The target is a PPOX class F420-dependent oxidoreductase from Gammaproteobacteria.

Target sequence: MANSLKDQRYLSLATQKRDATWVWTPIWFADAENGEFVAFSAGRAGKVKRIRNFSNVQVMACTVSGKALGEAHQGRARLIHDPTECDAAYQALKHKYGWQMRLLDFFSGLAGNIKRRQVIGFRIGEQL

Starting minibinder sequence: SRAEIAAMLRRIAPAMERTLKIFVLEVLDPDQDGDSEEERRRKRRALGPFRALIRFVKRLADAL

Structure prediction before any mutation:
């Protein structure tokens, strides 16, 4: 189950609001090789705020449009601030997405968003 | 060859569309706060050029 998530192009990441409801968003992600996945988001995005408040997350395989391709898995997320870990996360994402990452970076730079990105690490919970 | 270039562009355009979807989620998250009105406007203005580039690639593929 968790191994099939590594092979996905996209995951939907659920982050929890204060009222206990979940917000699901498709993300780019990469395997960080230590049992953790990495992603990024705008630093002021709702998912970043929600992870800061509640580290519990859910993850499922999805299409880029968010259509579910499998069952949800419980997990925990953290916000990554260490520059070395952030650089490694971006390198993993650049390796996985190639020229699409470069295209995204170009337009995110035009939008003024690059320096305000937040790297997110997440792990699948107690699933075997 | 011309046919190989056109086939490559036809594969690239959908990948650009998928990248645009991720860009929208990164930039236009409705739960974002703390952005000034100028920052929000700048973020929205990046959409037009991104979409225009995708249209250009599609038209070039069709012209070949």
């Amino acid at each position: 189950m968790a191994n099939s998530l590594k092979d996905q192009r996209y995951l939907s990441l659920a982050t929890q609001k204060r009222d206990a409801t979940w917000v699901w968003t498709p993300i780019w992600f990469a395997d960080a090789e230590n049992g953790e996945f990495v992603a990024f988001s705008a630093g002021r995005a709702g998912k970043v705020k929600r992870i800061r408040n509640f580290s519990n997350v859910q993850v499922m395989a999805c299409t880029v449009s968010g259509k579910a391709l499998g069952e949800a898995h419980q997990g925990r997320a953290r916000l990554i601030h260490d520059p070395t870990e952030c650089d490694a996360a971006y390198q993993a994402l650049k390796h996985k997405y190639g020229w699409q990452m470069r295209l995204l970076d170009f337009f995110s730079g035009l939008a003024g968003n690059i320096k305000r990105r937040q790297v997110i690490g997440f792990r699948i919970g107690e699933q075997l | 060859s011309r046919a190989e270039i056109a086939a490559m562009l036809r594969r690239i355009a959908p990948a650009m569309e998928r990248t645009l979807k991720i860009f929208v989620l990164e930039v236009l998250d409705p739960d974002q706060d703390g952005d000034s009105e100028e920052e929000r406007r700048r973020k929205r203005r990046a959409l037009g050029p991104f979409r225009a580039l995708i249209r250009f690639v599609k038209r070039l593929a069709d012209a070949l």

All structures and binding outcomes here are computed predictions, and none comes from a laboratory measurement.

The starting design is the incumbent, the best design so far. In its first helix, A15 rests against the target's W99 and Q100. What does the substitution A15V do?

Prediction: Affinity falls sharply, and the model cannot place the binder with confidence. Valine branches close to the backbone, so it may be too bulky for a spot where alanine fits.

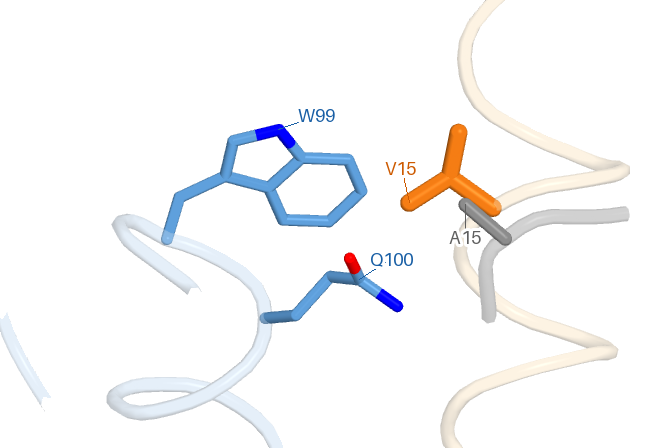
A15V, with the old side chain in gray, the new one in orange and the target's W99 and Q100 in blue. The close-ups each come from a single predicted structure, whose polar contacts are dashed; the text follows the consensus of the predictions, so the two can differ.

Further along that helix, the binder's E26 only grazes the target's F40 and A42. How does E26H fare?

Prediction: The design is expected to bind far more weakly, with no reliable pose. Such faint contacts do not explain the loss, though the site may need glutamate's negative charge.

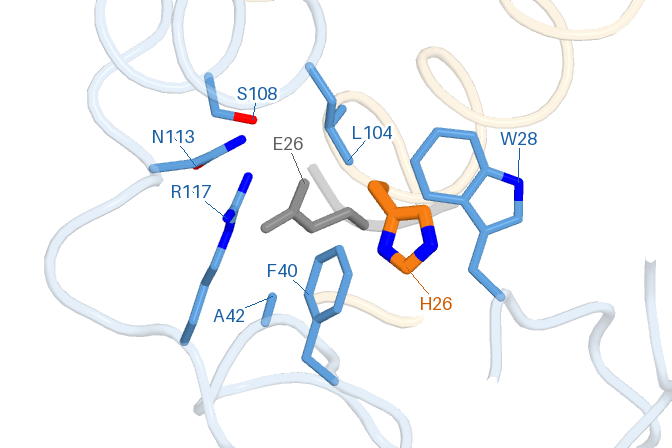
E26H among target residues including F40, A42, S108, N113 and R117.

D31, in the loop between the binder's helices, forms a salt bridge with the target's R50. What follows from D31V?

Prediction: Computed affinity drops steeply, and the binder's position becomes uncertain. Valine cannot pair with arginine, which suggests that this charge pair helps anchor the loop.

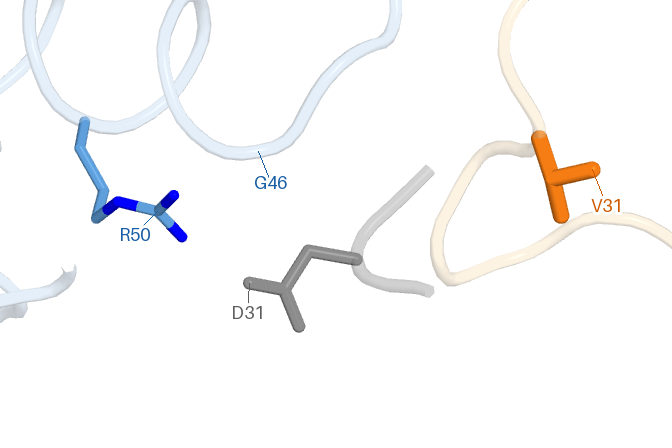
D31V overlaid on the incumbent's pose, with the target's G46 and R50.

I12, in the first helix, lies against the target's W99. What is the effect of I12Q?

Prediction: Much weaker binding is predicted, and no dependable pose emerges. The broad tryptophan ring probably favors isoleucine's hydrocarbon over a polar amide.

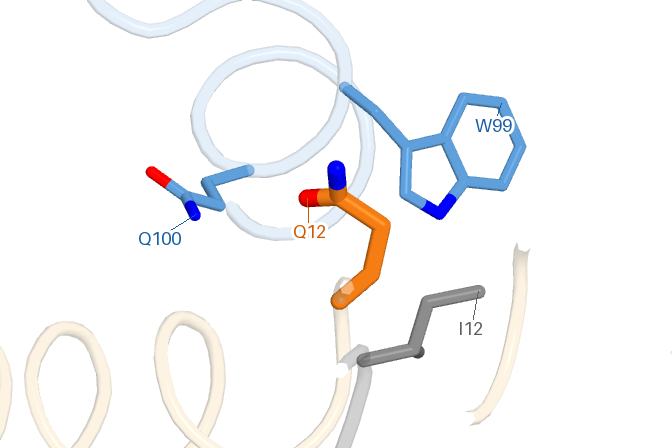
I12Q beside the target's W99 and Q100.

T19, also in the first helix, nestles among the target's W28, L103 and L104 and hydrogen bonds to its Q100. How does T19M compare?

Prediction: Predicted affinity falls a long way, leaving the arrangement of the complex in doubt. Methionine lacks the hydroxyl and is longer, so either a lost hydrogen bond or crowding could be responsible.

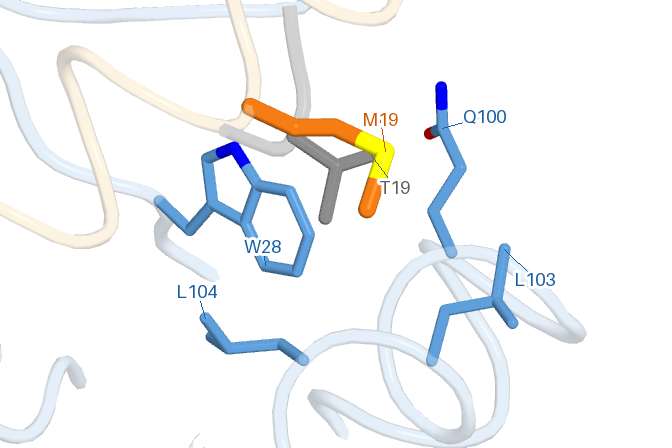
T19M with the target's W28, Q100, L103 and L104.

In the second helix, K43 contacts the target's A111 and hydrogen bonds to its N113. What happens with K43G?

Prediction: Modelled affinity is essentially unchanged, and the incumbent stays. Glycine retains only a faint contact with A111, so the lysine's interactions appear dispensable.

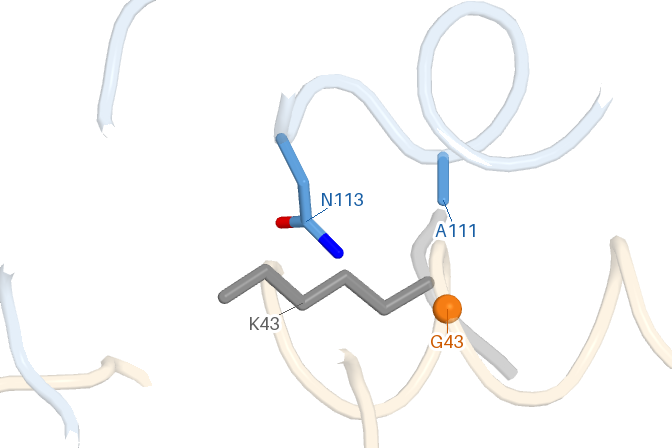
K43G next to the target's A111 and N113.

The binder's loop residue Q32 brushes the target's A42, R44 and A45. What does Q32Y do?

Prediction: The design is predicted to bind about as tightly as the incumbent, and is not kept. Tyrosine sits more firmly against those same residues, but the binder's E39 loses its salt bridge to R44. The gain and the loss may cancel.

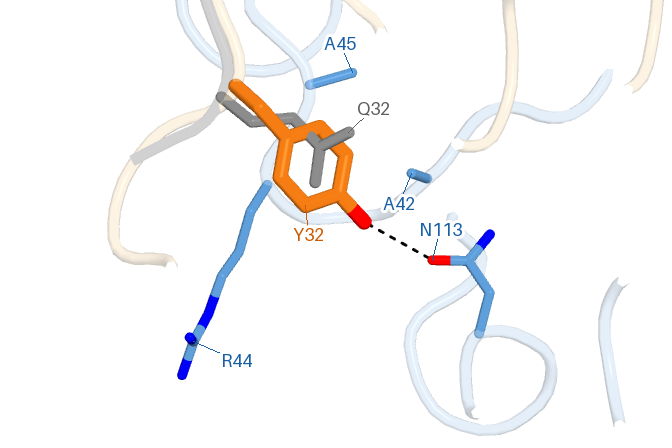
Q32Y with the target's A42, R44, A45 and N113.

D29, in the same loop, touches the target's A45 and hydrogen bonds to the backbone of its G46. How does D29I turn out?

Prediction: There is a large fall in predicted affinity. Isoleucine makes no lasting contact with the target. Its side chain cannot hydrogen bond, so the loop probably loses a hold on the target's backbone.

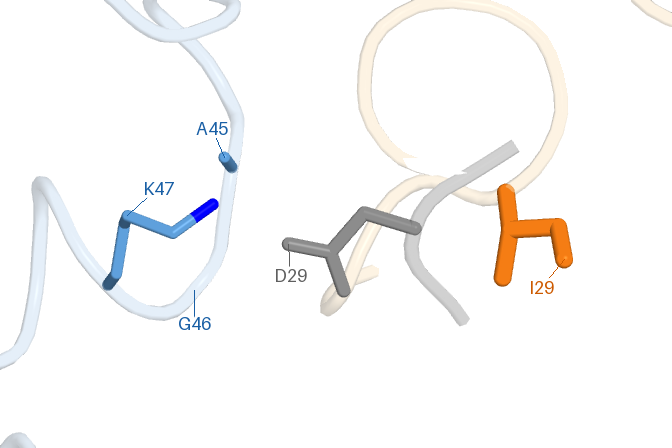
D29I near the target's A45, G46 and K47.

Q32 still has only its light contacts with the target's A42, R44 and A45. What comes of Q32N?

Prediction: Predicted affinity rises, and this design becomes the incumbent. Asparagine settles against the target's R44, while the binder's R42 gains a hydrogen bond to the backbone of the target's L110. The shorter amide may fit beside R44 without disturbing its salt bridges, as tyrosine did not manage to do.

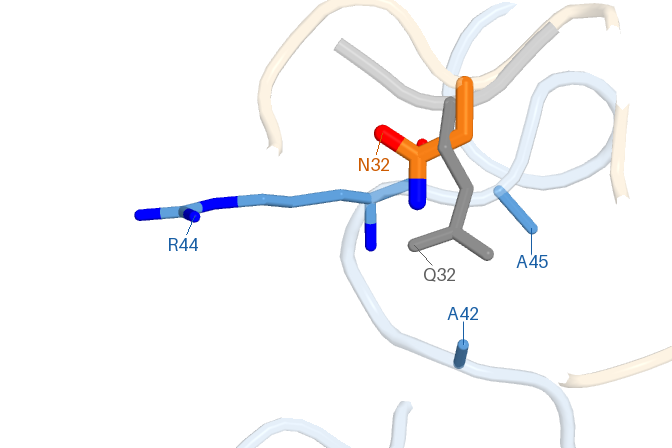
Q32N with the target's A42, R44 and A45.

With N32 in place, K21 in the first helix leans on the target's V64 and hydrogen bonds to its S65. What is the result of K21L?

Prediction: The design is expected to bind more weakly, so K21 stays. Leucine keeps the V64 contact but cannot bond to S65, and the binder's R42 loses its hold on the target's L110 and A111. This position seems to suit a hydrocarbon stem with a polar tip.

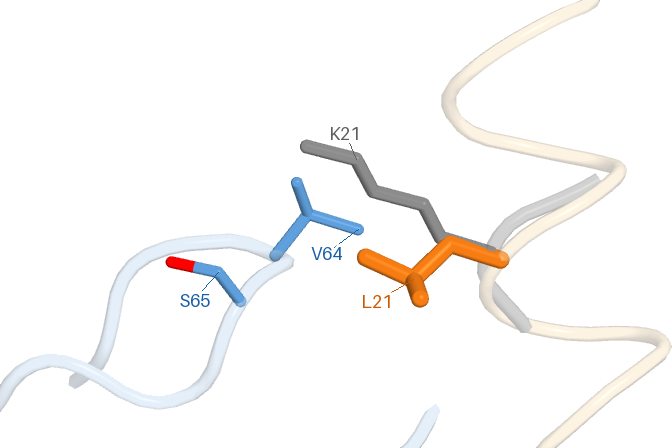
K21L beside the target's V64 and S65.

R18, one helical turn away, also lies against the target's V64. How does R18V perform?

Prediction: Computed affinity falls, and the substitution is dropped. Valine touches the target's Y10 as well as V64, but the binder's K21 loses V64 and S65, and its I22 trades the target's Y10 for L104. The new contact apparently does not repay the disruption to its neighbors.

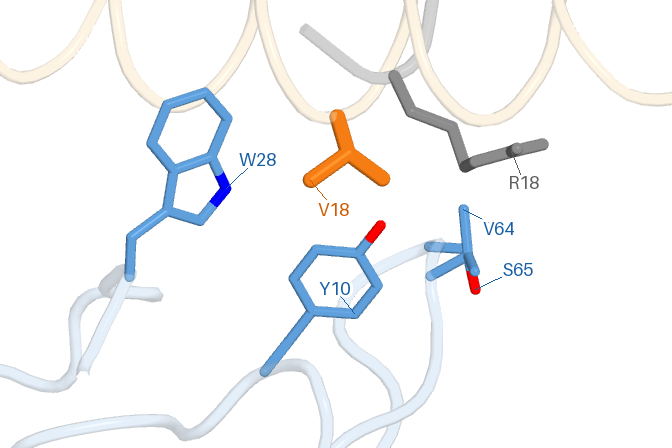
R18V with the target's Y10, W28, V64 and S65.

F23, in the first helix, spans the target's L104, F107, S108 and A111. What does F23M do?

Prediction: Binding is predicted to be much weaker. Methionine reaches only L104 and F107. The binder's T19 slips off the target's L103 and L104, and its D35 loses the salt bridge to the target's R44, despite new contacts elsewhere. A flexible chain seems a poor replacement for a broad, rigid ring.

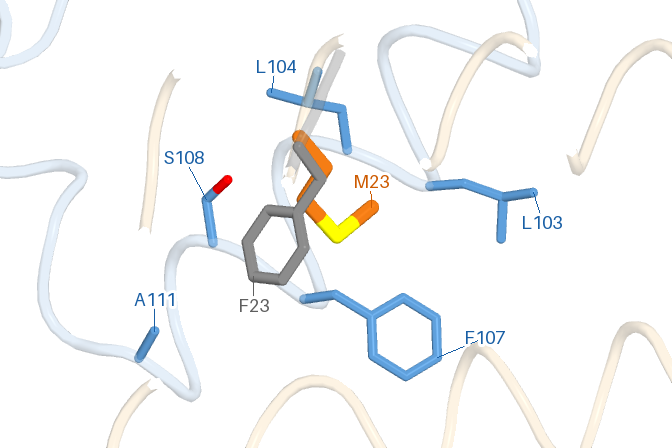
F23M among the target's L103, L104, F107, S108 and A111.

In the current incumbent, E26 hydrogen bonds to the target's S108 and N113 and forms a salt bridge with its R117. What follows from E26R?

Prediction: Predicted affinity falls drastically, and the model finds no trustworthy pose. Arginine would bring positive charge toward R117. Together with the histidine result, this suggests that the site needs an acidic side chain.

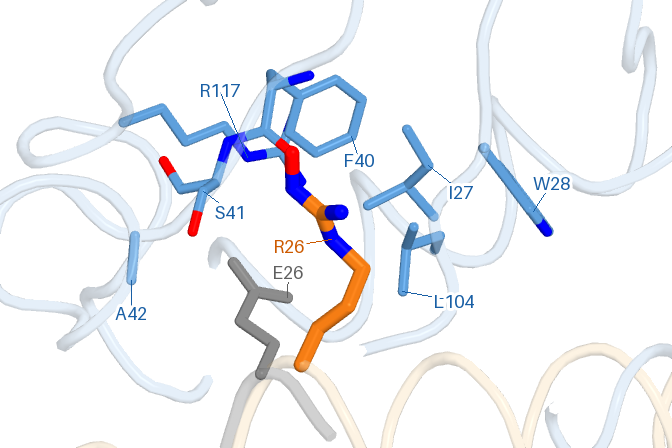
E26R among target residues including W28, F40, A42 and R117.

The binder's V27, near the end of the first helix, skims the target's N113. What happens with V27P?

Prediction: Far weaker binding is expected, with the binder's placement unresolved. So slight a contact hardly accounts for this. Proline lacks a backbone amide hydrogen and may distort the helix where it leads into the loop.

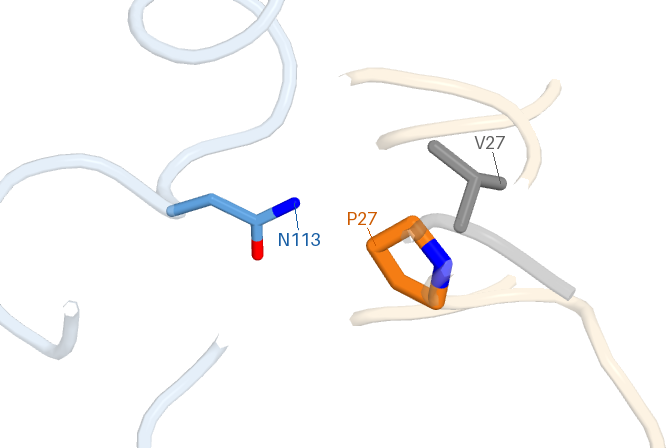
V27P superimposed on the incumbent's pose, with the target's N113.

The incumbent's F23 covers the target's L104, F107, S108 and A111. How does F23A compare?

Prediction: Modelled affinity falls, and F23 is retained. Alanine just reaches L104. The binder's E26 and V27 gain contacts, but its T19, E39 and R42 lose their links to the target's L103, R44 and L110, respectively. Both replacements point to a need for the ring, though the contacts do not explain why alanine costs less than methionine.

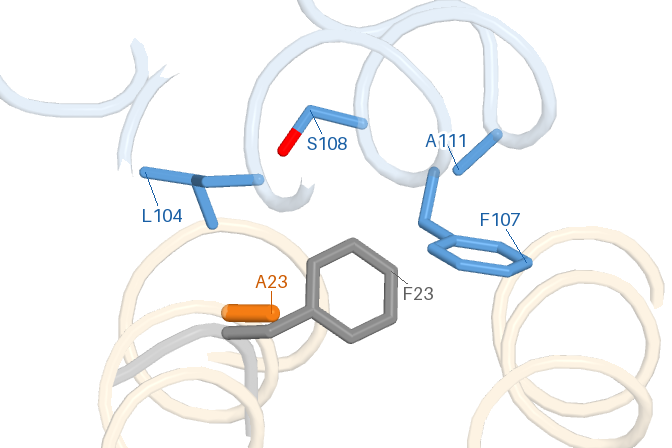
F23A with the target's L104, F107, S108 and A111.

P49, within the binder's second helix, makes glancing contact with the target's F107. What is the effect of P49A?

Prediction: The design is predicted to bind more tightly and becomes the incumbent, carrying N32 and A49. Alanine touches F107 just as lightly. The binder's R42 now rests against the target's L110, while its K43 loosens from the target's A111 and N113. The benefit probably comes from a more regular helix, since alanine restores a backbone hydrogen bond donor.

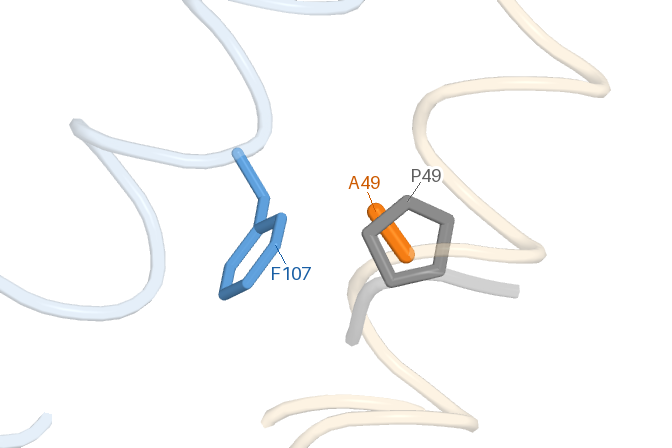
P49A beside the target's F107.

K43 now sits only loosely against the target's A111 and N113. What does K43Y do?

Prediction: Computed affinity falls, so the incumbent stands. Tyrosine makes only marginal contact with A111. The binder's D29 shifts from the target's A45 toward G46, K47 and R50, while its E26 and V27 lose contact with the target's F40 and N113, respectively. Since glycine was tolerated earlier, added bulk is a likelier cause than the loss of lysine.

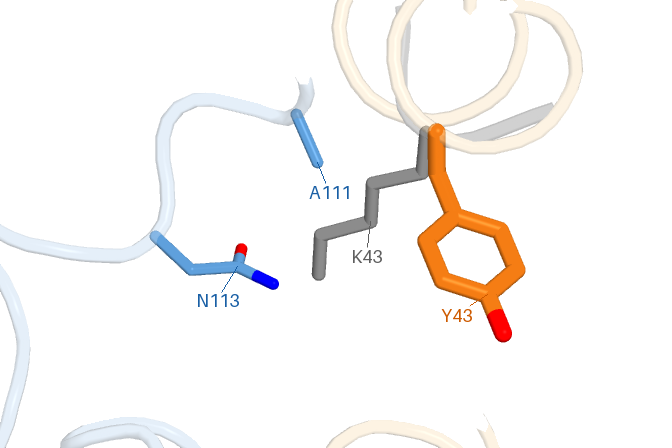
K43Y next to the target's A111 and N113.

I22, in the first helix, fits against the target's Y10, W28 and V64. How does I22M fare?

Prediction: Expected affinity stays about level, and the incumbent keeps I22. Methionine holds on to Y10 and W28 and exchanges V64 for the target's I27. This patch appears to accept more than one hydrophobic shape.

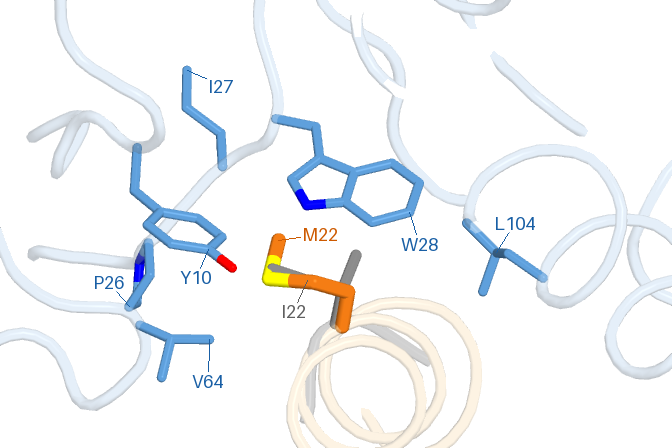
I22M with the target's Y10, P26, I27, W28, V64 and L104.

The best design overall carries Q32N and P49A. It is predicted to bind far more tightly than the starting design, and its interface is modelled with confidence.

Final sequence: SRAEIAAMLRRIAPAMERTLKIFVLEVLDPDNDGDSEEERRRKRRALGAFRALIRFVKRLADAL

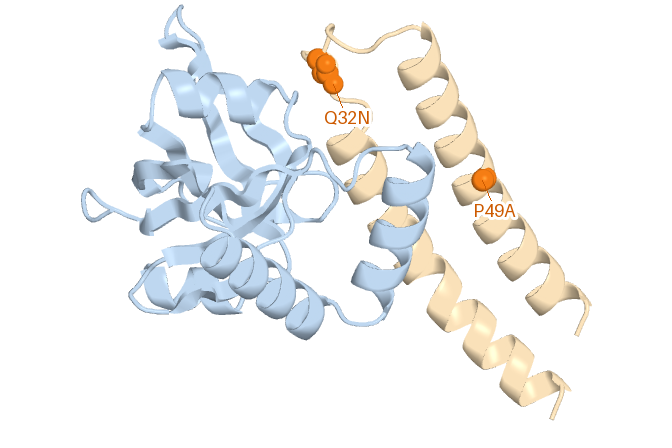
The whole final complex, with the target in pale blue, the binder in pale orange and the side chains that differ from the start as orange spheres.

The predictions favor a first helix that fits closely against the target's hydrophobic surface. That means nonpolar I12 and small A15 against the target's W99, compact T19 with its hydroxyl for the target's Q100, and aromatic F23 over the target's L104 and F107. Binder position 22 takes either isoleucine or methionine. Beside the target's V64 and S65, the long, polar-tipped R18 and K21 do better than the nonpolar replacements tried.

The target's polar and positively charged patches call for acidic partners: the binder's E26 for R117, its D29 for the backbone of G46, and its D31 for R50. Around the target's R44, the favored arrangement is a short amide at binder position 32, with salt bridges from D35 and E39 intact. In the second helix, alanine is preferred to proline at position 49, and both improvements coincide with added contact between the binder's R42 and the target's L110.

The predictions argue against removing the acids at binder positions 26, 29 and 31, enlarging residues 15 or 19, making residue 12 polar, giving up the ring at 23, adding a bulky ring at 43, or placing proline in the helices at 27 or 49.